Biochemist: The target is VacJ from Neisseriaceae: MYEVNRSVFIVVPREPFWQWLSNLPHSDLGDLTLAELQQDANSYLVPACQNIDEVWDEIEARTETIFAAELADWCDDESYWPDLTAELFNEWFNVQISSIVTDLADEPIEREAFADLDLNLN

The starting design is a 66-residue minibinder: VSALAQALMNMVNDLLTDVENAPRIDEALFARAAHVMRKVQFYVPPDDPRVVDLMQRIAAIEREMQ

Computed backbone of the complex, before any changes:
Amino acid sequence: MYEVNRSVFIVVPREPFWQWLSNLPHSDLGDLTLAELQQDANSYLVPACQNIDEVWDEIEARTETIFAAELADWCDDESYWPDLTAELFNEWFNVQISSIVTDLADEPIEREAFADLDLNLN
Amino acid sequence: VSALAQALMNMVNDLLTDVENAPRIDEALFARAAHVMRKVQFYVPPDDPRVVDLMQRIAAIEREMQ
């Protein structure tokens, strides 16, 4: 087992996100429920933190990026996006933080750049 | 197939349709489609006809981009 130089949190959608998603044009959610959506919440890594307040500092520094990543999974048209403010982020998502990440793999963590987070936004 | 997986497949289909209908390949839009497709592949067996179709469309777009 290995320790890693990372901390982790998950971003669980709340009712306001669900309402936004459900009201998008061309959204075909079928029988999907908020509860089912919450079962596959995205995980994010940040630099290793000594305490929960430092994890929140890392989240707050990246709020716009995290919020955009969550919206982009479901809507590619940014004209439908809310303002990417911390206030809305905290209303739309429940952040769950774990104190410890344990790596059970024998091989080192490998990273690949997410090439299409090109934020050269016009 | 779960309701989540079906909704994700619908989303990939819509994104790929937009990429395919554009006069030029929108690489950022295609990357979003590919990202959502990885979530689909996590839940749906690779031999599902819907996954096969979506993967063939992705491969065709990738060949056009080279």

Where does it sit?

Structural biologist: Binder helix 1 lies against target Leu29, Leu32 and Trp74, while helix 2 meets target Asp40, Asp73, Asp76 and Phe114. All structures and binding outcomes here come from computation, not experiment.

Biochemist: What happens with the binder swaps Leu4Ile and His35Lys?

Structural biologist: Leu4 rests against target Leu32, Asp40 and Trp74; His35 hydrogen-bonds to target Asp73 and touches Phe114. The mutant scores below the baseline, the best design so far. Lys35 forms a salt bridge with Asp73, but Ile4 keeps only Leu32 and the binder shifts. Lost packing at either position could be responsible.

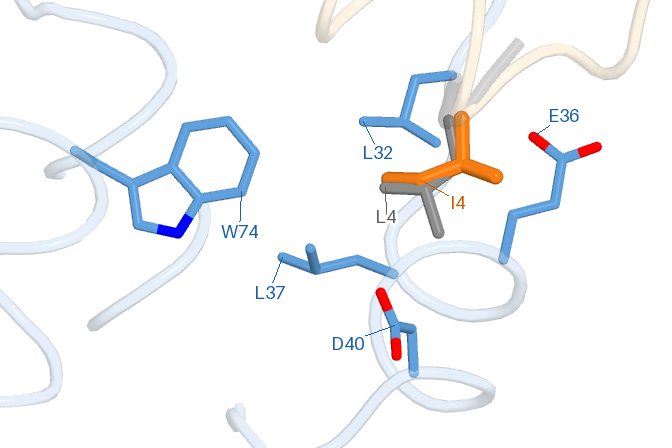
Leu4Ile, with the old side chain gray, the new one orange, and target Leu32, Asp40 and Trp74 blue. These views use one predicted model apiece and draw its polar contacts as dashes; the text counts only contacts that most of the models share.

Biochemist: And Glu27Met?

Structural biologist: Glu27 only grazes target Asp116. Predicted binding is essentially unchanged. Methionine finds no lasting partner, suggesting this position contributes little.

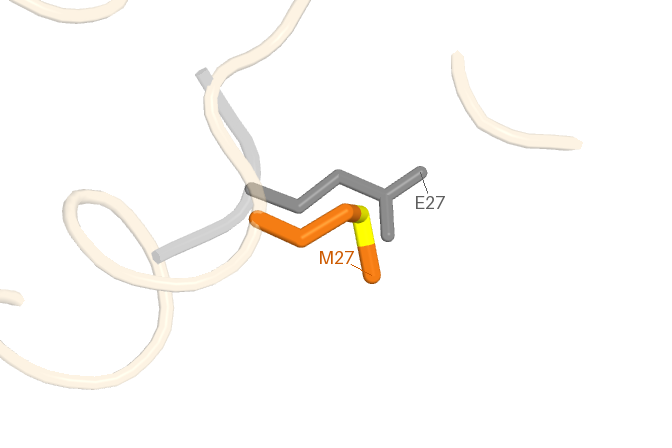
Glu27Met, with no target residue close enough to show.

Biochemist: What about Ala31Asn?

Structural biologist: Ala31 sits against target Asp116. Predicted binding is weaker. Asn31 just brushes target Asp76, and the binder moves, parting its Ala7 from target Trp74. That rearrangement may be the cost.

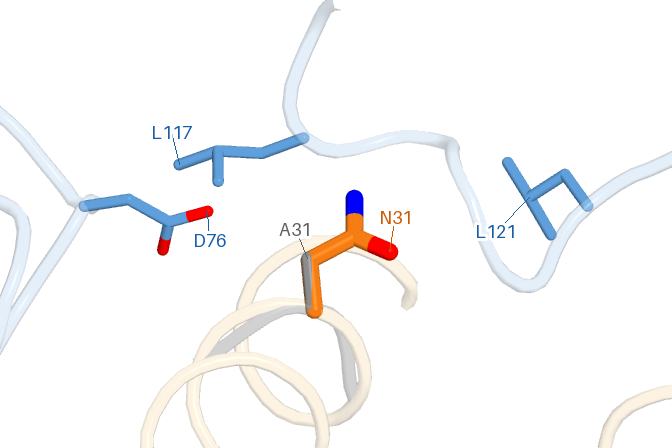
Ala31Asn near target Asp76, with the old binder overlaid on the new pose.

Biochemist: Suppose Ala31His comes with Arg32Lys?

Structural biologist: Beside Ala31's contact with target Asp116, Arg32 touches target Ala72 and Asp76 and pairs with Glu78. This mutant scores level with the baseline. His31 has no stable partner, while Lys32 hydrogen-bonds to the Ala72 backbone and meets target Asp73 and Asp76, perhaps offsetting the lost salt bridge.

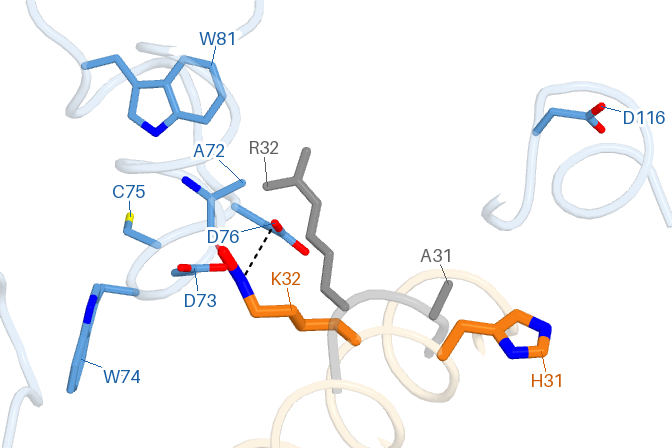
Arg32Lys and Ala31His near target Ala72, Asp73, Asp76 and Asp116.

Biochemist: Does reversing a charge with Glu27Lys matter?

Structural biologist: Glu27 has just its glancing contact with target Asp116. The mutant scores about the same. Lysine, like methionine, makes no steady contact, so its charge probably goes unused.

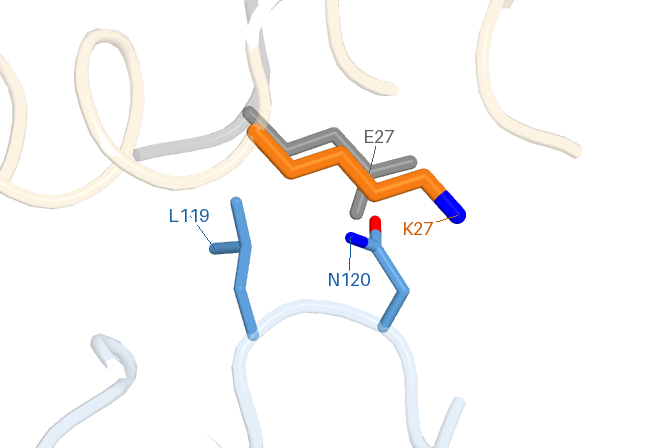
Glu27Lys near target Leu119 and Asn120.

Biochemist: And Asn13Asp?

Structural biologist: Asn13, on helix 1, has no regular target partner. Predicted binding holds steady. Aspartate has none either, which likely explains the tolerance.

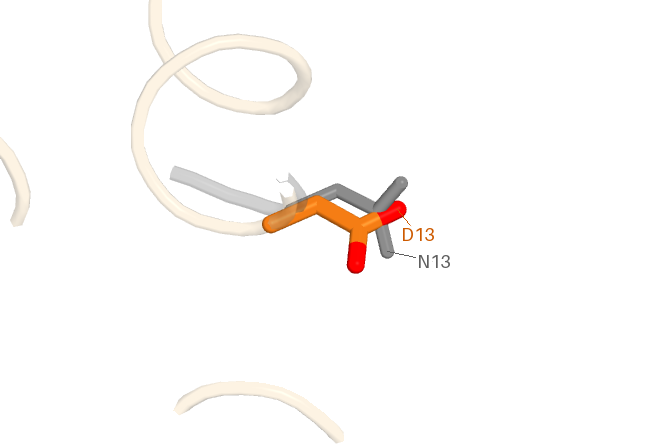
Asn13Asp, with no target residue within drawing range.

Biochemist: How does Ala31Ser fare?

Structural biologist: It adds a hydroxyl to the side chain touching target Asp116. The mutant scores below the baseline. Ser31 hydrogen-bonds to target Asp76, but the binder shifts, and its Leu4 and Ala7 leave target Trp74. The new bond apparently cannot repay that lost packing.

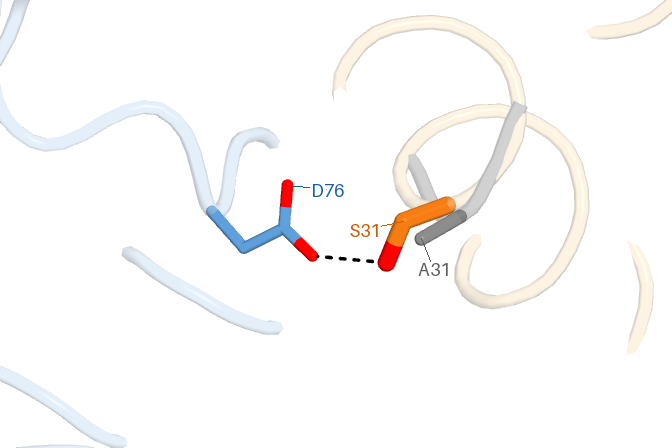
Ala31Ser and target Asp76, with the old binder overlaid on the new pose.

Biochemist: What does Ala3Ile do?

Structural biologist: Ala3, early in helix 1, lies against target Asp31. Predicted binding weakens. The mutant cannot be placed reliably, so crowding by the branched side chain is only a guess.

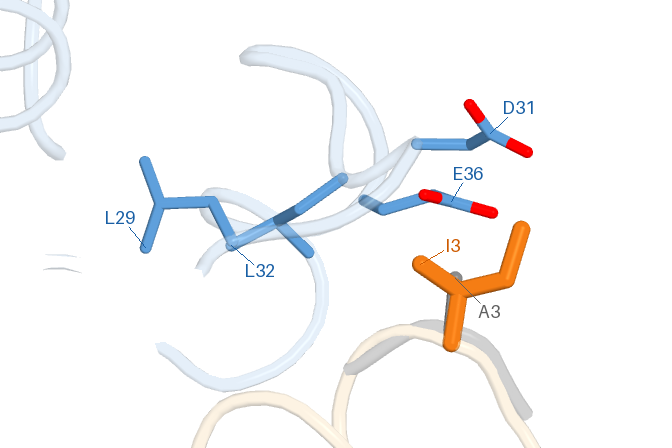
Ala3Ile near target Leu29, Asp31, Leu32 and Glu36.

Biochemist: And Met11Trp with Ala31Lys?

Structural biologist: Met11 touches target Trp74, and Ala31 target Asp116. There is no real change in predicted binding. Trp11 contacts target Trp74 and Cys75 and hydrogen-bonds to the Asp73 backbone, while Lys31 lacks a partner. The swaps may cancel, or both may be neutral.

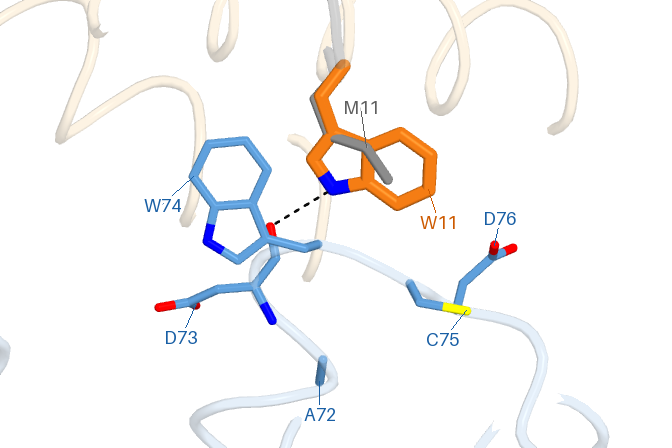
Met11Trp beside target Asp73, Trp74 and Cys75.

Biochemist: What about Asn10Arg plus Ala28Lys?

Structural biologist: Asn10 hydrogen-bonds to the side chain and backbone of target Asp28; Ala28 skims target Asp116. The mutant roughly ties the baseline. Arg10 keeps the backbone bond and pairs with Asp28, and Lys28 pairs with target Asp118, but binder His35 leaves target Phe114. These salt bridges may barely repay the cost of shedding water.

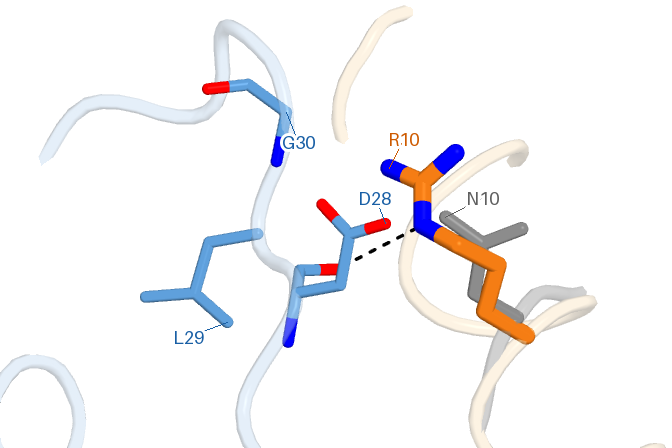
Asn10Arg beside target Asp28, Leu29 and Gly30.

Biochemist: And Lys39His?

Structural biologist: Lys39 forms a salt bridge with target Asp73 and a hydrogen bond with Asn42. Predicted binding is far weaker. No trustworthy pose emerges, but histidine, shorter and mostly uncharged, probably cannot maintain those links.

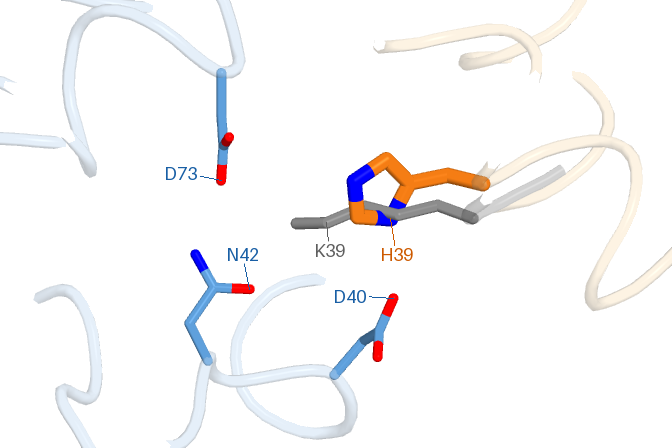
Lys39His near target Asp40, Asn42 and Asp73.

Biochemist: What does Ala31His do alone?

Structural biologist: Again the alanine starts against target Asp116. This one scores on a par with the baseline. His31 leans on target Ala115 instead, so neither small size nor the Asp116 contact seems essential. The trouble with asparagine and serine more likely lies in the shifted poses.

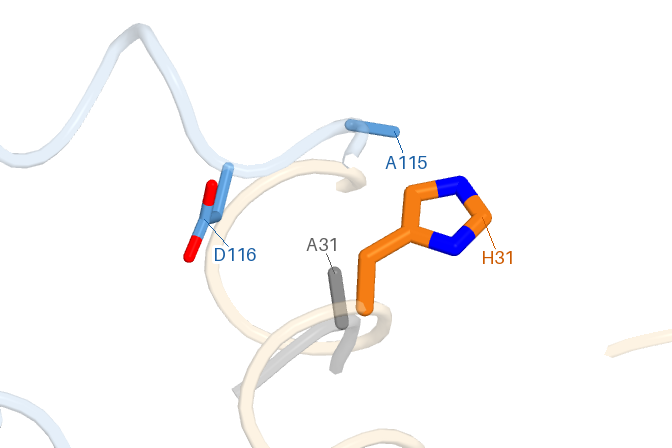
Ala31His beside target Ala115 and Asp116.

Biochemist: How about Leu4Phe with Leu29Glu?

Structural biologist: Binder Leu4 touches target Leu32, Asp40 and Trp74, and binder Leu29 touches target Asp76. Together the swaps score below the baseline. Phe4 keeps its partners and adds target Leu37, while Glu29 puts a negative charge beside Asp76. Repulsion is plausible, though neither swap is isolated.

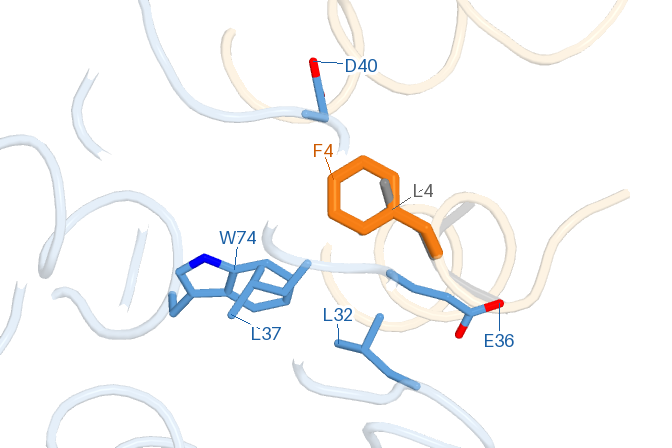
Leu4Phe among target Leu32, Leu37, Asp40 and Trp74.

Biochemist: And Leu4Lys with Tyr43Met?

Structural biologist: Leu4 occupies that same patch, while Tyr43 lies against target Asp40 and hydrogen-bonds to it. Predicted binding comes out weaker. Lys4 pairs with Asp40 but loses target Leu32, Met43 hardly reaches Asp40, and the binder shifts. Losing either the leucine's packing or the tyrosine's hydroxyl could explain it.

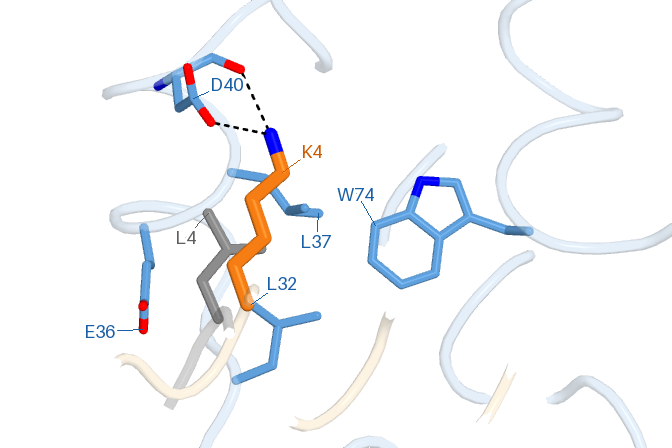
Leu4Lys near target Leu32, Asp40 and Trp74.

Biochemist: What happens with Leu8Arg?

Structural biologist: Leu8, on helix 1, rests on target Trp74. The mutant scores above the baseline and replaces it. Arg8 retains Trp74 and adds a salt bridge to target Asp40, while binder Leu4 trades Asp40 for target Leu37. Arginine likely suits this spot because it can lie against a ring while reaching an acid.

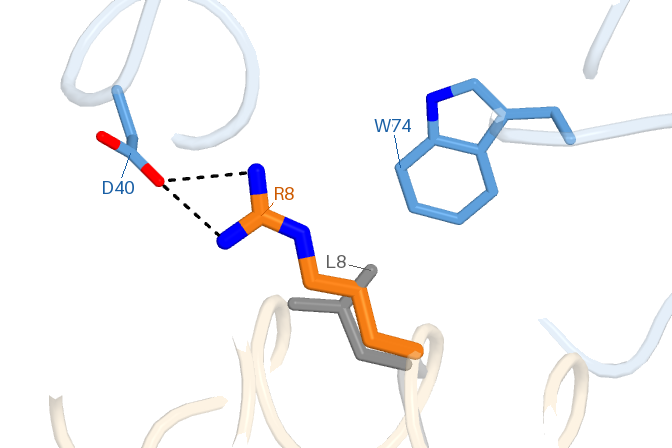
Leu8Arg with target Asp40 and Trp74.

Biochemist: With Arg8 in place, what about Ala28Lys and Arg32Trp?

Structural biologist: Ala28 has no steady partner here; Arg32 touches target Ala72, bonds to the Asp76 backbone and pairs with Glu78. Predicted binding stays about the same. Lys28 brushes the target's tail, and Trp32 contacts target Ala69, Asp73, Phe114 and Leu119 and hydrogen-bonds to the Ala72 backbone. Broader packing may merely replace the lost polar contacts.

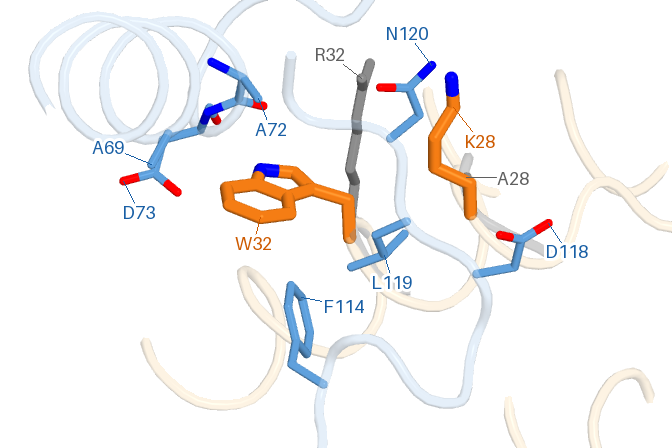
Arg32Trp and Ala28Lys near target Ala69, Ala72, Phe114 and Leu119.

Biochemist: And Leu29Lys?

Structural biologist: Binder Leu29, on helix 2, lies against target Asp76. Predicted binding is stronger, so Lys29 joins Arg8 in the baseline. It forms a salt bridge with Asp76. Charge matching is the likely reason, and also fits the earlier glutamate result.

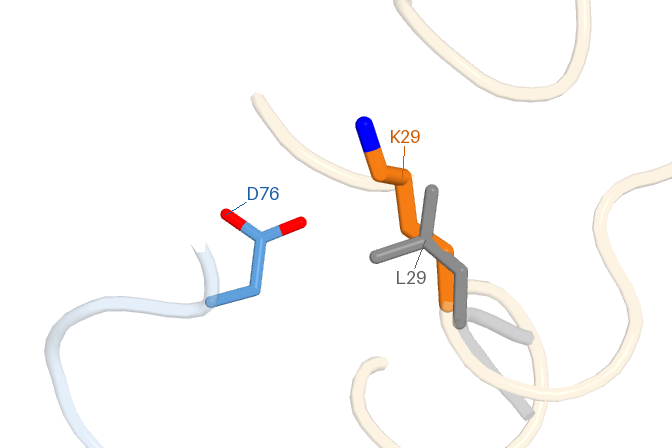
Leu29Lys beside target Asp76.

Biochemist: What about Met11Arg with Asp14Asn?

Structural biologist: Met11 now touches target Trp74 and Cys75, while Asp14 grazes target His26. This mutant scores above the baseline, and both swaps stay. Arg11 keeps methionine's contacts, hydrogen-bonds to the backbones of target Ala72 and Asp73, and pairs with Asp76. Binder Arg32 gains salt bridges to target Asp73 and Asp116. Asn14 still only grazes His26, but removing a negative charge near an acidic target could help, so neither swap gets sole credit.

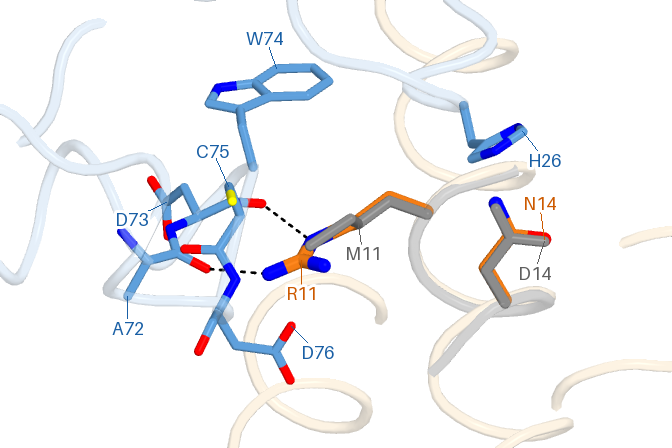
Met11Arg and Asp14Asn near target His26, Asp73, Trp74 and Asp76.

Biochemist: Which design is best overall?

Structural biologist: The one carrying Leu8Arg, Met11Arg, Asp14Asn and Leu29Lys. It scores far above the start, with a confidently predicted interface: VSALAQARMNRVNNLLTDVENAPRIDEAKFARAAHVMRKVQFYVPPDDPRVVDLMQRIAAIEREMQ

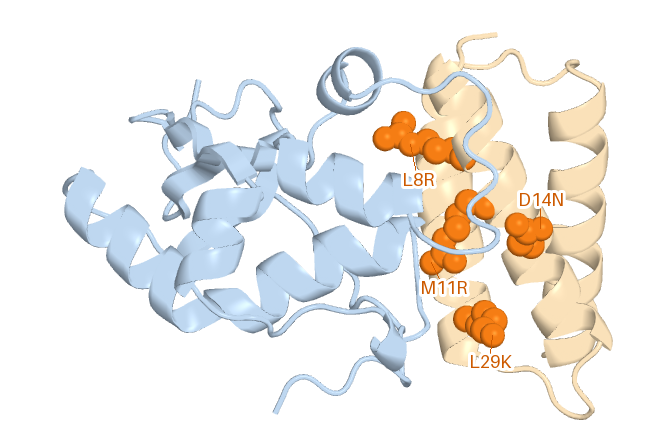
The final complex, with the target pale blue, the binder pale orange and side chains differing from the start as orange spheres.

Biochemist: So what does this target want from a binder?

Structural biologist: The predictions favor positive side chains that reach the target's acids while preserving packing on its Trp74. That means binder Arg8 for target Asp40, binder Arg11 and Lys29 for target Asp76, and binder Lys39 for target Asp73. The best design also keeps hydrophobic Leu4, small Ala3 and Ala7, and hydrogen-bonding Asn10 and Tyr43.

Placement seems to matter more than charge alone: binder positions 13 and 27 are indifferent to the swaps tried, and position 32 accepts lysine or tryptophan in paired swaps. The predictions argue against histidine at 39, isoleucine at 3, serine or asparagine at 31 and, less certainly, an acid at 29 or replacing Leu4.